The target is a phosphotransferase system EIIB component type 2/3 domain-containing protein from the Terrabacteria group.

Target sequence: MRTYRILSACGTGIATSTVASETCKRLLAERGIPSVDISECKALEVVGRAEIFNPDVIIHTAEIPVNELKGYQTYRTLEFITGFGAEEKADEISEYLKSLE

Starting minibinder sequence: SPKVYLRVFPVPGRPPLIQLLSPLKDGEGYMVIILEPEGDKYKVIEIDVLHLDPKKYKKLAKKARKKHKEIKKPISLEEAIKIIKDFVNNQ

In silico complex, binder last:
Amino acid sequence: MRTYRILSACGTGIATSTVASETCKRLLAERGIPSVDISECKALEVVGRAEIFNPDVIIHTAEIPVNELKGYQTYRTLEFITGFGAEEKADEISEYLKSLE
Amino acid sequence: SPKVYLRVFPVPGRPPLIQLLSPLKDGEGYMVIILEPEGDKYKVIEIDVLHLDPKKYKKLAKKARKKHKEIKKPISLEEAIKIIKDFVNNQ
């Protein structure tokens, strides 16, 4: 199983970005995806960063311009910060990543 | 009185992050304070508003960032809880 690339677009908060990324890693590992490369960026940078990083999936906790990201699967992941609904969100993301095999 | 949720987040290679979370009135946003243990007290790492729409709580988020800058030394957990409740009560 290859390493999947995840671009994480957050607002201005560095610590909440860390919480979201660590939660994402743990829940995906529990779902059979143990190797991810998460790159973090501010939501304002996400379009440019996606062109460089070429992510398998974009997760975000702030508003992003989805109409400029049509080639990418995106997920809202405030759940990874709050914990509410996080397991269900991780199920969705893991199923998508596995479908790329 | 506002509900305050406390969660502990282990972070590899560093002290755990402590998250205080309190829902805002619209049911979609949250006040958040992130703390790092430092002895018997907590260093305030972040005070912010979590909301997908940044426009809804712009003034509150600015106040949160200002309050964070005003805190120069570690605080007690009780002090952190009071801070987040005051923000929610004055949203």

Nothing here rests on measurement: all structures and effects on binding are computed predictions.

Note re tyrosine in place of binder Phe9: predicted affinity stays about as is. Either ring, on strand 1, rests against target Val19. The new hydroxyl hydrogen-bonds to the backbone of target Ile81, but binder Arg7 loses its bond to that residue, so the changes may cancel. The starting design remains the running best.

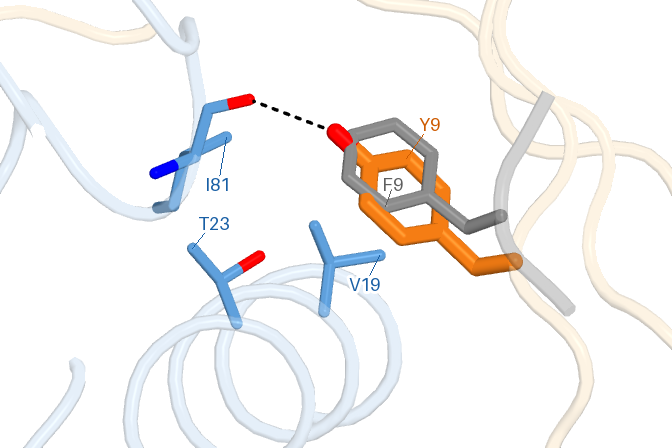
Tyrosine (orange) in place of binder Phe9 (gray), with target Val19, Thr23 and Ile81 in blue. Here and below, any dashes link polar atoms that lie close in one sampled model; some don't hold up in repeat predictions, and the text doesn't count them.

When isoleucine is put in place of binder Leu50, binding should persist roughly unchanged. This strand 4 side chain keeps target Ile81 and trades Thr16 for Thr12 and Leu78, while some packing elsewhere lapses. A hydrophobic residue of equal size seems tolerated, but the mutation is not kept.

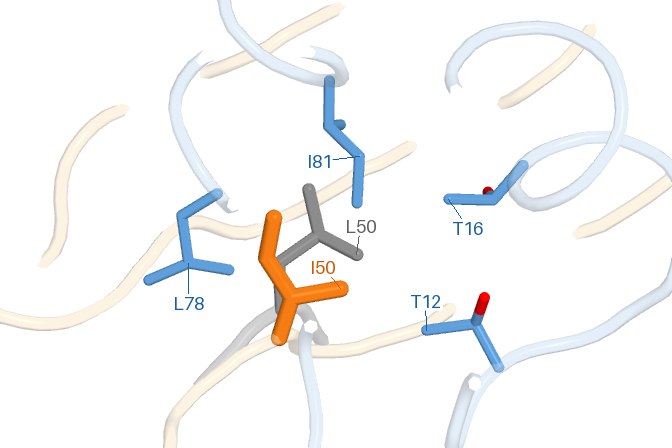
Isoleucine in place of binder Leu50, near target Thr12, Thr16, Leu78 and Ile81.

Applied to the running best, valine in place of Gln19 and leucine in place of Ile45 are predicted to favor binding greatly. On strand 2, the valine gives up glutamine's hydrogen bond to the backbone of target Ile81 and only grazes that residue and target Val19. On strand 4, leucine settles against target Ala15, which isoleucine hardly reached. Closer packing and less buried polarity may both help, though neither mutation can be credited alone. Both are carried forward.

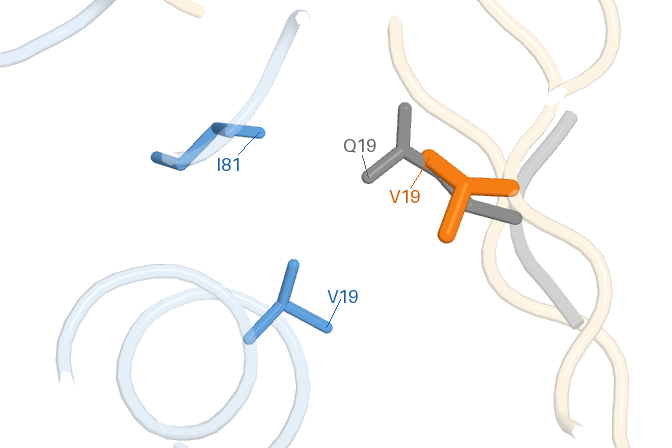
Valine in place of binder Gln19, beside target Val19 and Ile81.

The variant with threonine in place of binder Glu46 gives a predicted affinity loss. From strand 4, glutamate hydrogen-bonds to the backbone of target Ile14, Ala15 and Thr16, and to the Thr16 side chain. These residues begin a helix, where exposed backbone NH groups typically welcome a carboxylate. Threonine, short and neutral, only brushes Ala15 and Thr16. Glu46 stays.

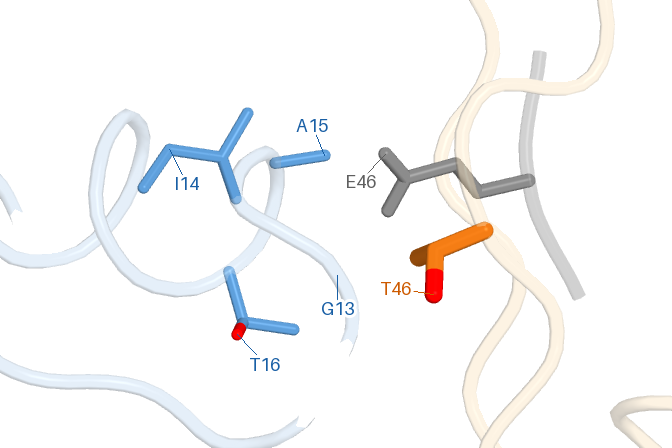
Threonine in place of binder Glu46, with target Gly13, Ile14, Ala15 and Thr16.

Note re tyrosine in place of binder Ile34 and tryptophan in place of Glu46: predicted affinity weakens sharply. The tyrosine, on strand 3, retains target Ala15 and Thr16, adds target Val19 and hydrogen-bonds to Thr16. Tryptophan lies against target Gly13 without any of glutamate's hydrogen bonds. That loss is a plausible cause, although the tyrosine's share is unknown. Neither is kept.

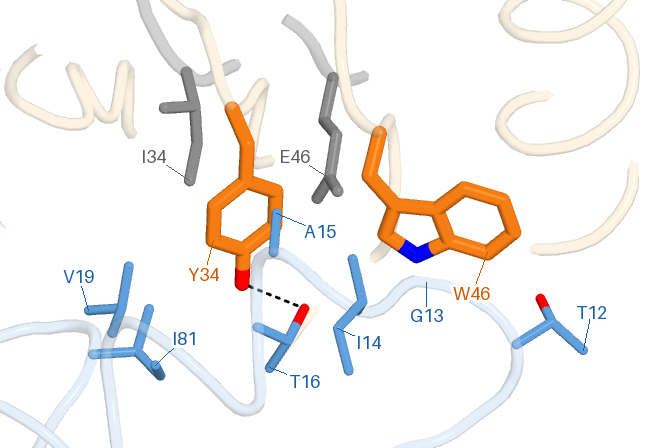
Tryptophan in place of binder Glu46 and tyrosine in place of Ile34, near target Gly13, Ala15, Thr16 and Val19.

When threonine is put in place of binder Leu50, binding should weaken greatly. In the running best, leucine touches target Leu78 and Ile81. Threonine holds only Leu78, and the binder shifts. Since isoleucine was tolerated, this patch appears to need more hydrophobic bulk than threonine supplies. Leu50 stays.

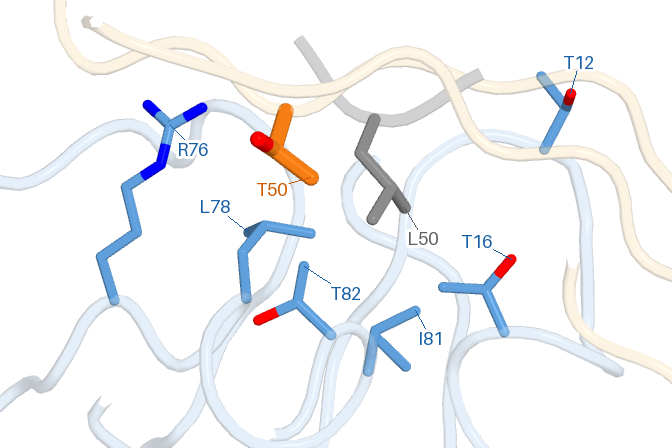
Threonine in place of binder Leu50, with target residues including Leu78 and Ile81.

Applied to the running best, tyrosine in place of Glu46 strongly disfavors binding in the prediction. The hydrogen bonds to the start of the target helix disappear, and the binder docks differently. Tyrosine now bonds to target Thr61 and the Gly11 backbone and leans on Thr16, Thr61 and Leu78. These contacts apparently cannot replace the carboxylate's, and the variant is set aside.

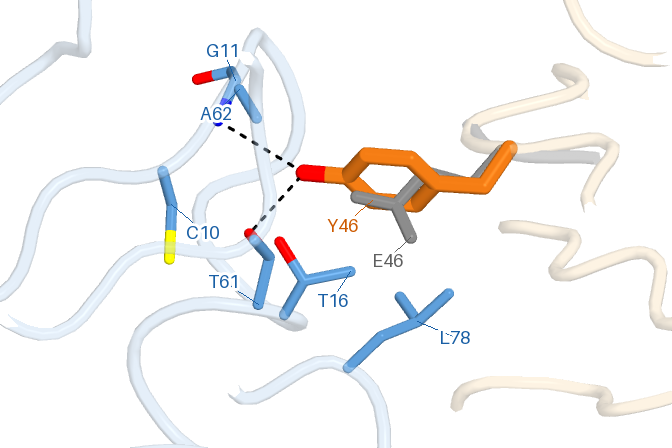
Tyrosine in place of binder Glu46, with the old binder laid onto the new pose, near target Gly11, Thr16, Thr61 and Leu78.

The variant with valine in place of binder Phe9 gives a predicted affinity gain. Valine keeps target Val19 and lets go of Glu22. Its neighbors gain contacts: binder Arg7 with target Gly83, binder Leu17 with target Thr18, and binder Val19 with target Val19. Removing the ring, which tyrosine had preserved, may let the sheet sit closer to the helix. Val9 joins the running best.

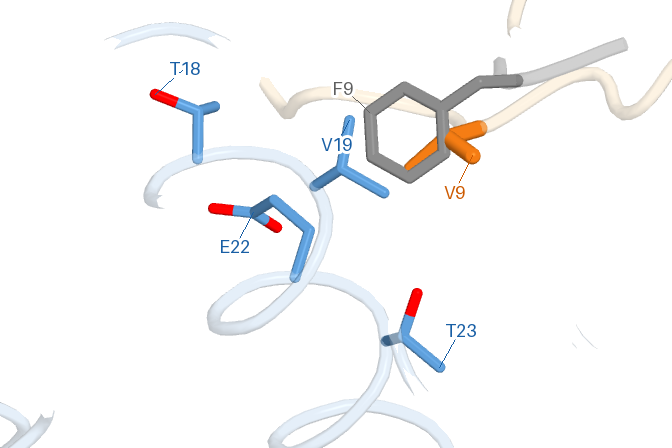
Valine in place of binder Phe9, facing target Thr18, Val19, Glu22 and Thr23.

Note re phenylalanine in place of binder Arg7 and serine in place of Pro54: predicted affinity weakens. Despite the nearby positive charge of target Arg26, the strand 1 arginine hydrogen-bonds to target Thr23 and the backbone of Phe80 and Ile81. Phenylalanine retains only packing against Thr82. In a binder loop, serine turns proline's contact with target Glu63 into a hydrogen bond. Losing arginine's bonds may explain the result, but the mutations are not separated, and both are dropped.

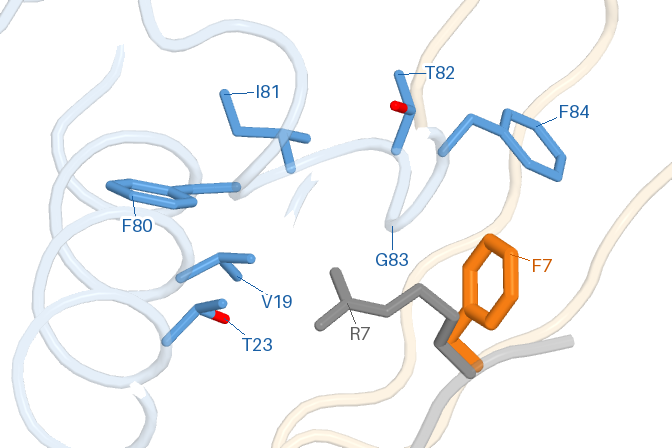
Phenylalanine in place of binder Arg7, near target Thr23, Phe80, Ile81 and Thr82.

When glutamate in place of binder Arg7 is combined with alanine in place of Leu50, binding should weaken severely. The binder cannot be placed reliably, so there are no new contacts to interpret. Chemically, glutamate cannot donate arginine's hydrogen bonds to backbone carbonyls, and alanine is probably too short to cover target Ile81. The running best stands.

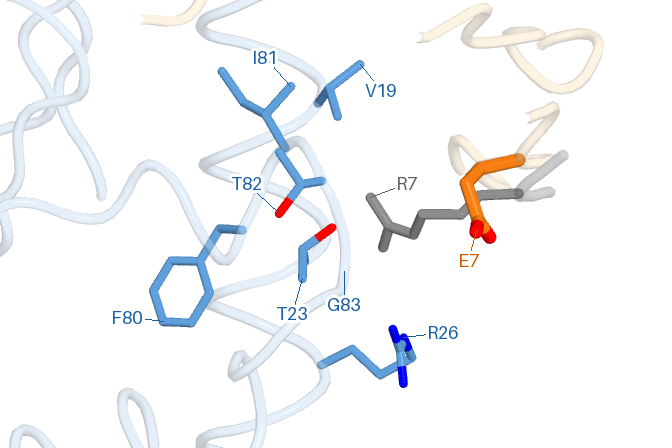
Glutamate in place of binder Arg7, with target Thr23, Arg26, Phe80 and Ile81.

Applied to the running best, leucine in place of Asp48 is expected to favor binding. Aspartate, on strand 4, scarcely reaches target Thr12, whereas leucine packs against this loop residue. Binder Glu46 also gains a bond to the target Gly13 backbone, and binder Val11 meets target Thr18. Leucine may suit threonine's methyl group, and removing a negative charge beside Glu46 could help too. Leu48 is carried forward.

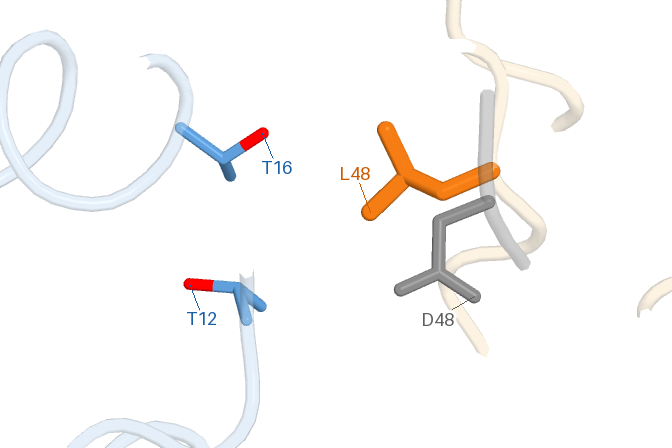
Leucine in place of binder Asp48, beside target Thr12 and Thr16.

The variant with alanine in place of binder Tyr30 gives a predicted affinity loss. From strand 3, tyrosine lies against Thr82 and Phe84 in a target loop. Alanine makes no lasting contact, presumably for lack of reach. Tyr30 stays.

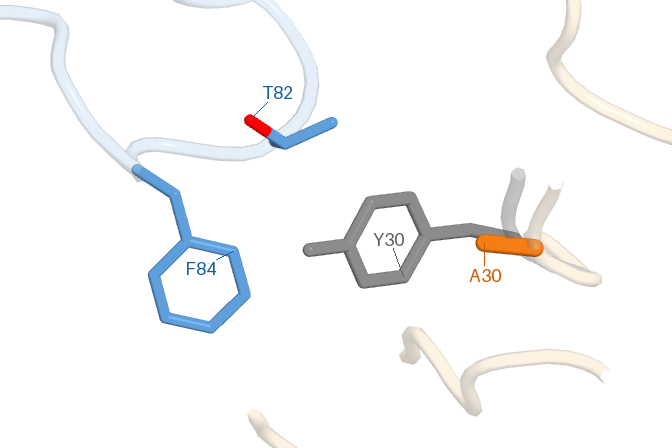
Alanine in place of binder Tyr30, with target Thr82 and Phe84.

Note re isoleucine in place of binder Tyr30: predicted affinity weakens greatly. Isoleucine also fails to hold target Thr82 and Phe84, suggesting that hydrophobicity cannot substitute for the ring's reach and shape. In addition, binder Arg7 and Glu46 lose their bonds to the backbone of target Phe80 and Gly13, respectively, which may be why the cost is so large. The mutation is dropped.

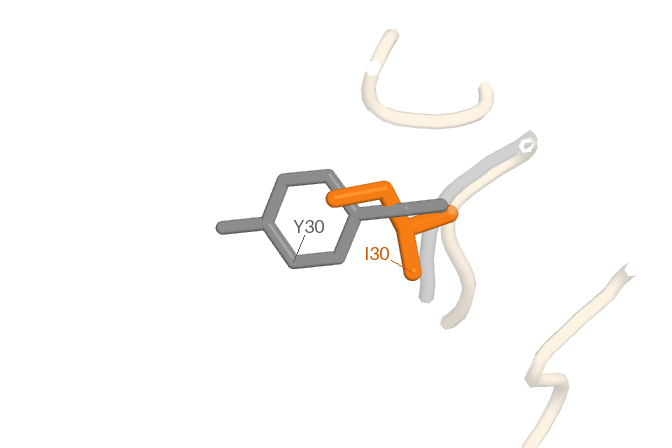
Isoleucine in place of binder Tyr30, with the old binder laid onto the new pose and no target residue near enough to draw.

When glutamate is put in place of binder Leu17, binding should weaken sharply. Leucine, on strand 2, covers target Thr18 and Val19. Glutamate instead bonds to the backbone of target Ile14 and Ala15, and the binder shifts, with its Arg7 losing bonds to target Thr23 and Phe80. Another carboxylate drawn to the start of the helix may pull the interface out of alignment. Leu17 stays.

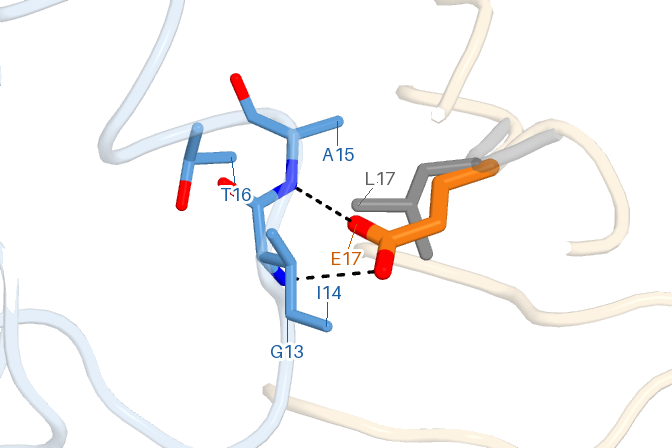
Glutamate in place of binder Leu17, with the old binder laid onto the new pose, near target Gly13, Ile14, Ala15 and Thr16.

Applied to the running best, glutamine in place of Glu46 and methionine in place of Leu50 are predicted to disfavor binding heavily. Glutamine touches target Thr12 and makes none of glutamate's hydrogen bonds. As the binder shifts, position 50 leaves target Leu78 and Ile81 for Thr82 and Phe84. This fits a need for charge at position 46, though methionine may contribute. Neither is kept.

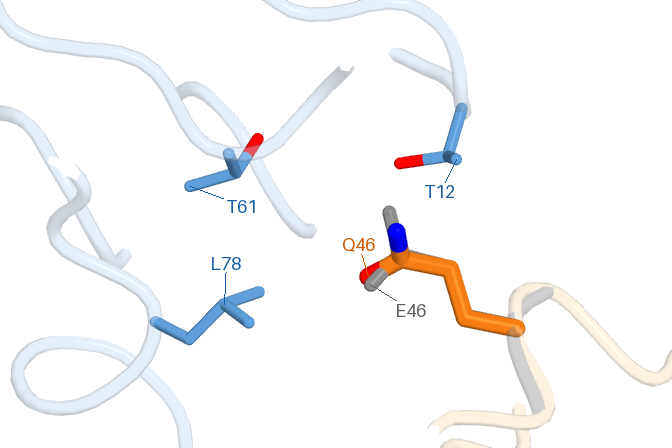
Glutamine in place of binder Glu46, with the old binder laid onto the new pose, near target Thr12, Thr61 and Leu78.

The variant with leucine in place of binder Arg7 and aspartate in place of Glu46 gives a large predicted affinity loss. No dependable arrangement of the complex emerges, so contacts cannot settle the cause. Leucine lacks arginine's hydrogen-bond donors, and aspartate may fall short of the target helix despite keeping the charge. Both are dropped.

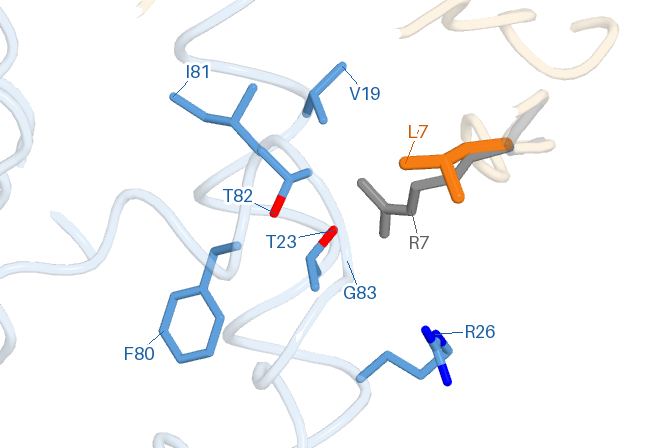
Leucine in place of binder Arg7, with the variant laid onto the earlier design's pose, near target Thr23, Arg26, Phe80 and Ile81.

The best design overall has valine in place of Phe9 and Gln19, and leucine in place of Ile45 and Asp48. It is predicted to bind far better than the start, with a confidently modelled interface.

Final sequence: SPKVYLRVVPVPGRPPLIVLLSPLKDGEGYMVIILEPEGDKYKVLEILVLHLDPKKYKKLAKKARKKHKEIKKPISLEEAIKIIKDFVNNQ

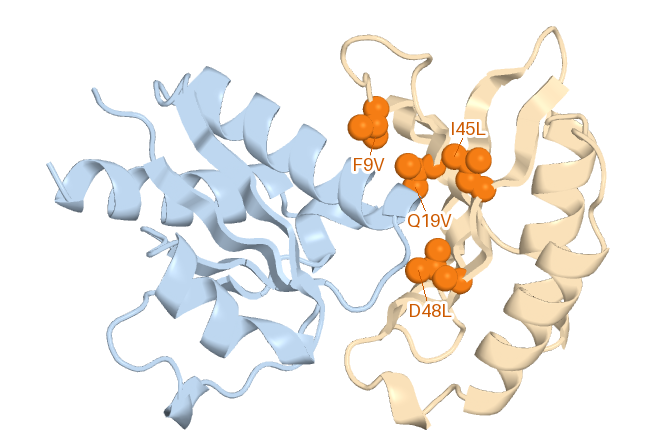
The whole final complex, with the target pale blue, the binder pale orange and the side chains that differ from the start as orange spheres.

Against this target, the predictions favor a largely hydrophobic sheet with polar anchors. Binder Glu46 caps the start of the target helix around Gly13 to Thr16, and every variant that replaces it fares worse. Binder Arg7 bonds to target Thr23 and the Phe80 and Ile81 backbone. It also looks worth keeping, although it is only ever replaced alongside another mutation.

Around these anchors, the favored binder has compact valines at positions 9 and 19 against target Val19, and Leu17 over target Thr18 and Val19. Binder Ile34 and Leu45 meet target Ala15, and binder Leu48 meets target Thr12. Position 50 suits leucine or isoleucine against target Leu78 and Ile81, while position 30 suits tyrosine's ring against target Thr82 and Phe84. The predictions argue against a bulky ring at binder position 9, a negative charge at 17 or 48, an aliphatic replacement at 30 and a small polar residue at 50. They also disfavor new hydrogen bonds that come at the anchors' expense.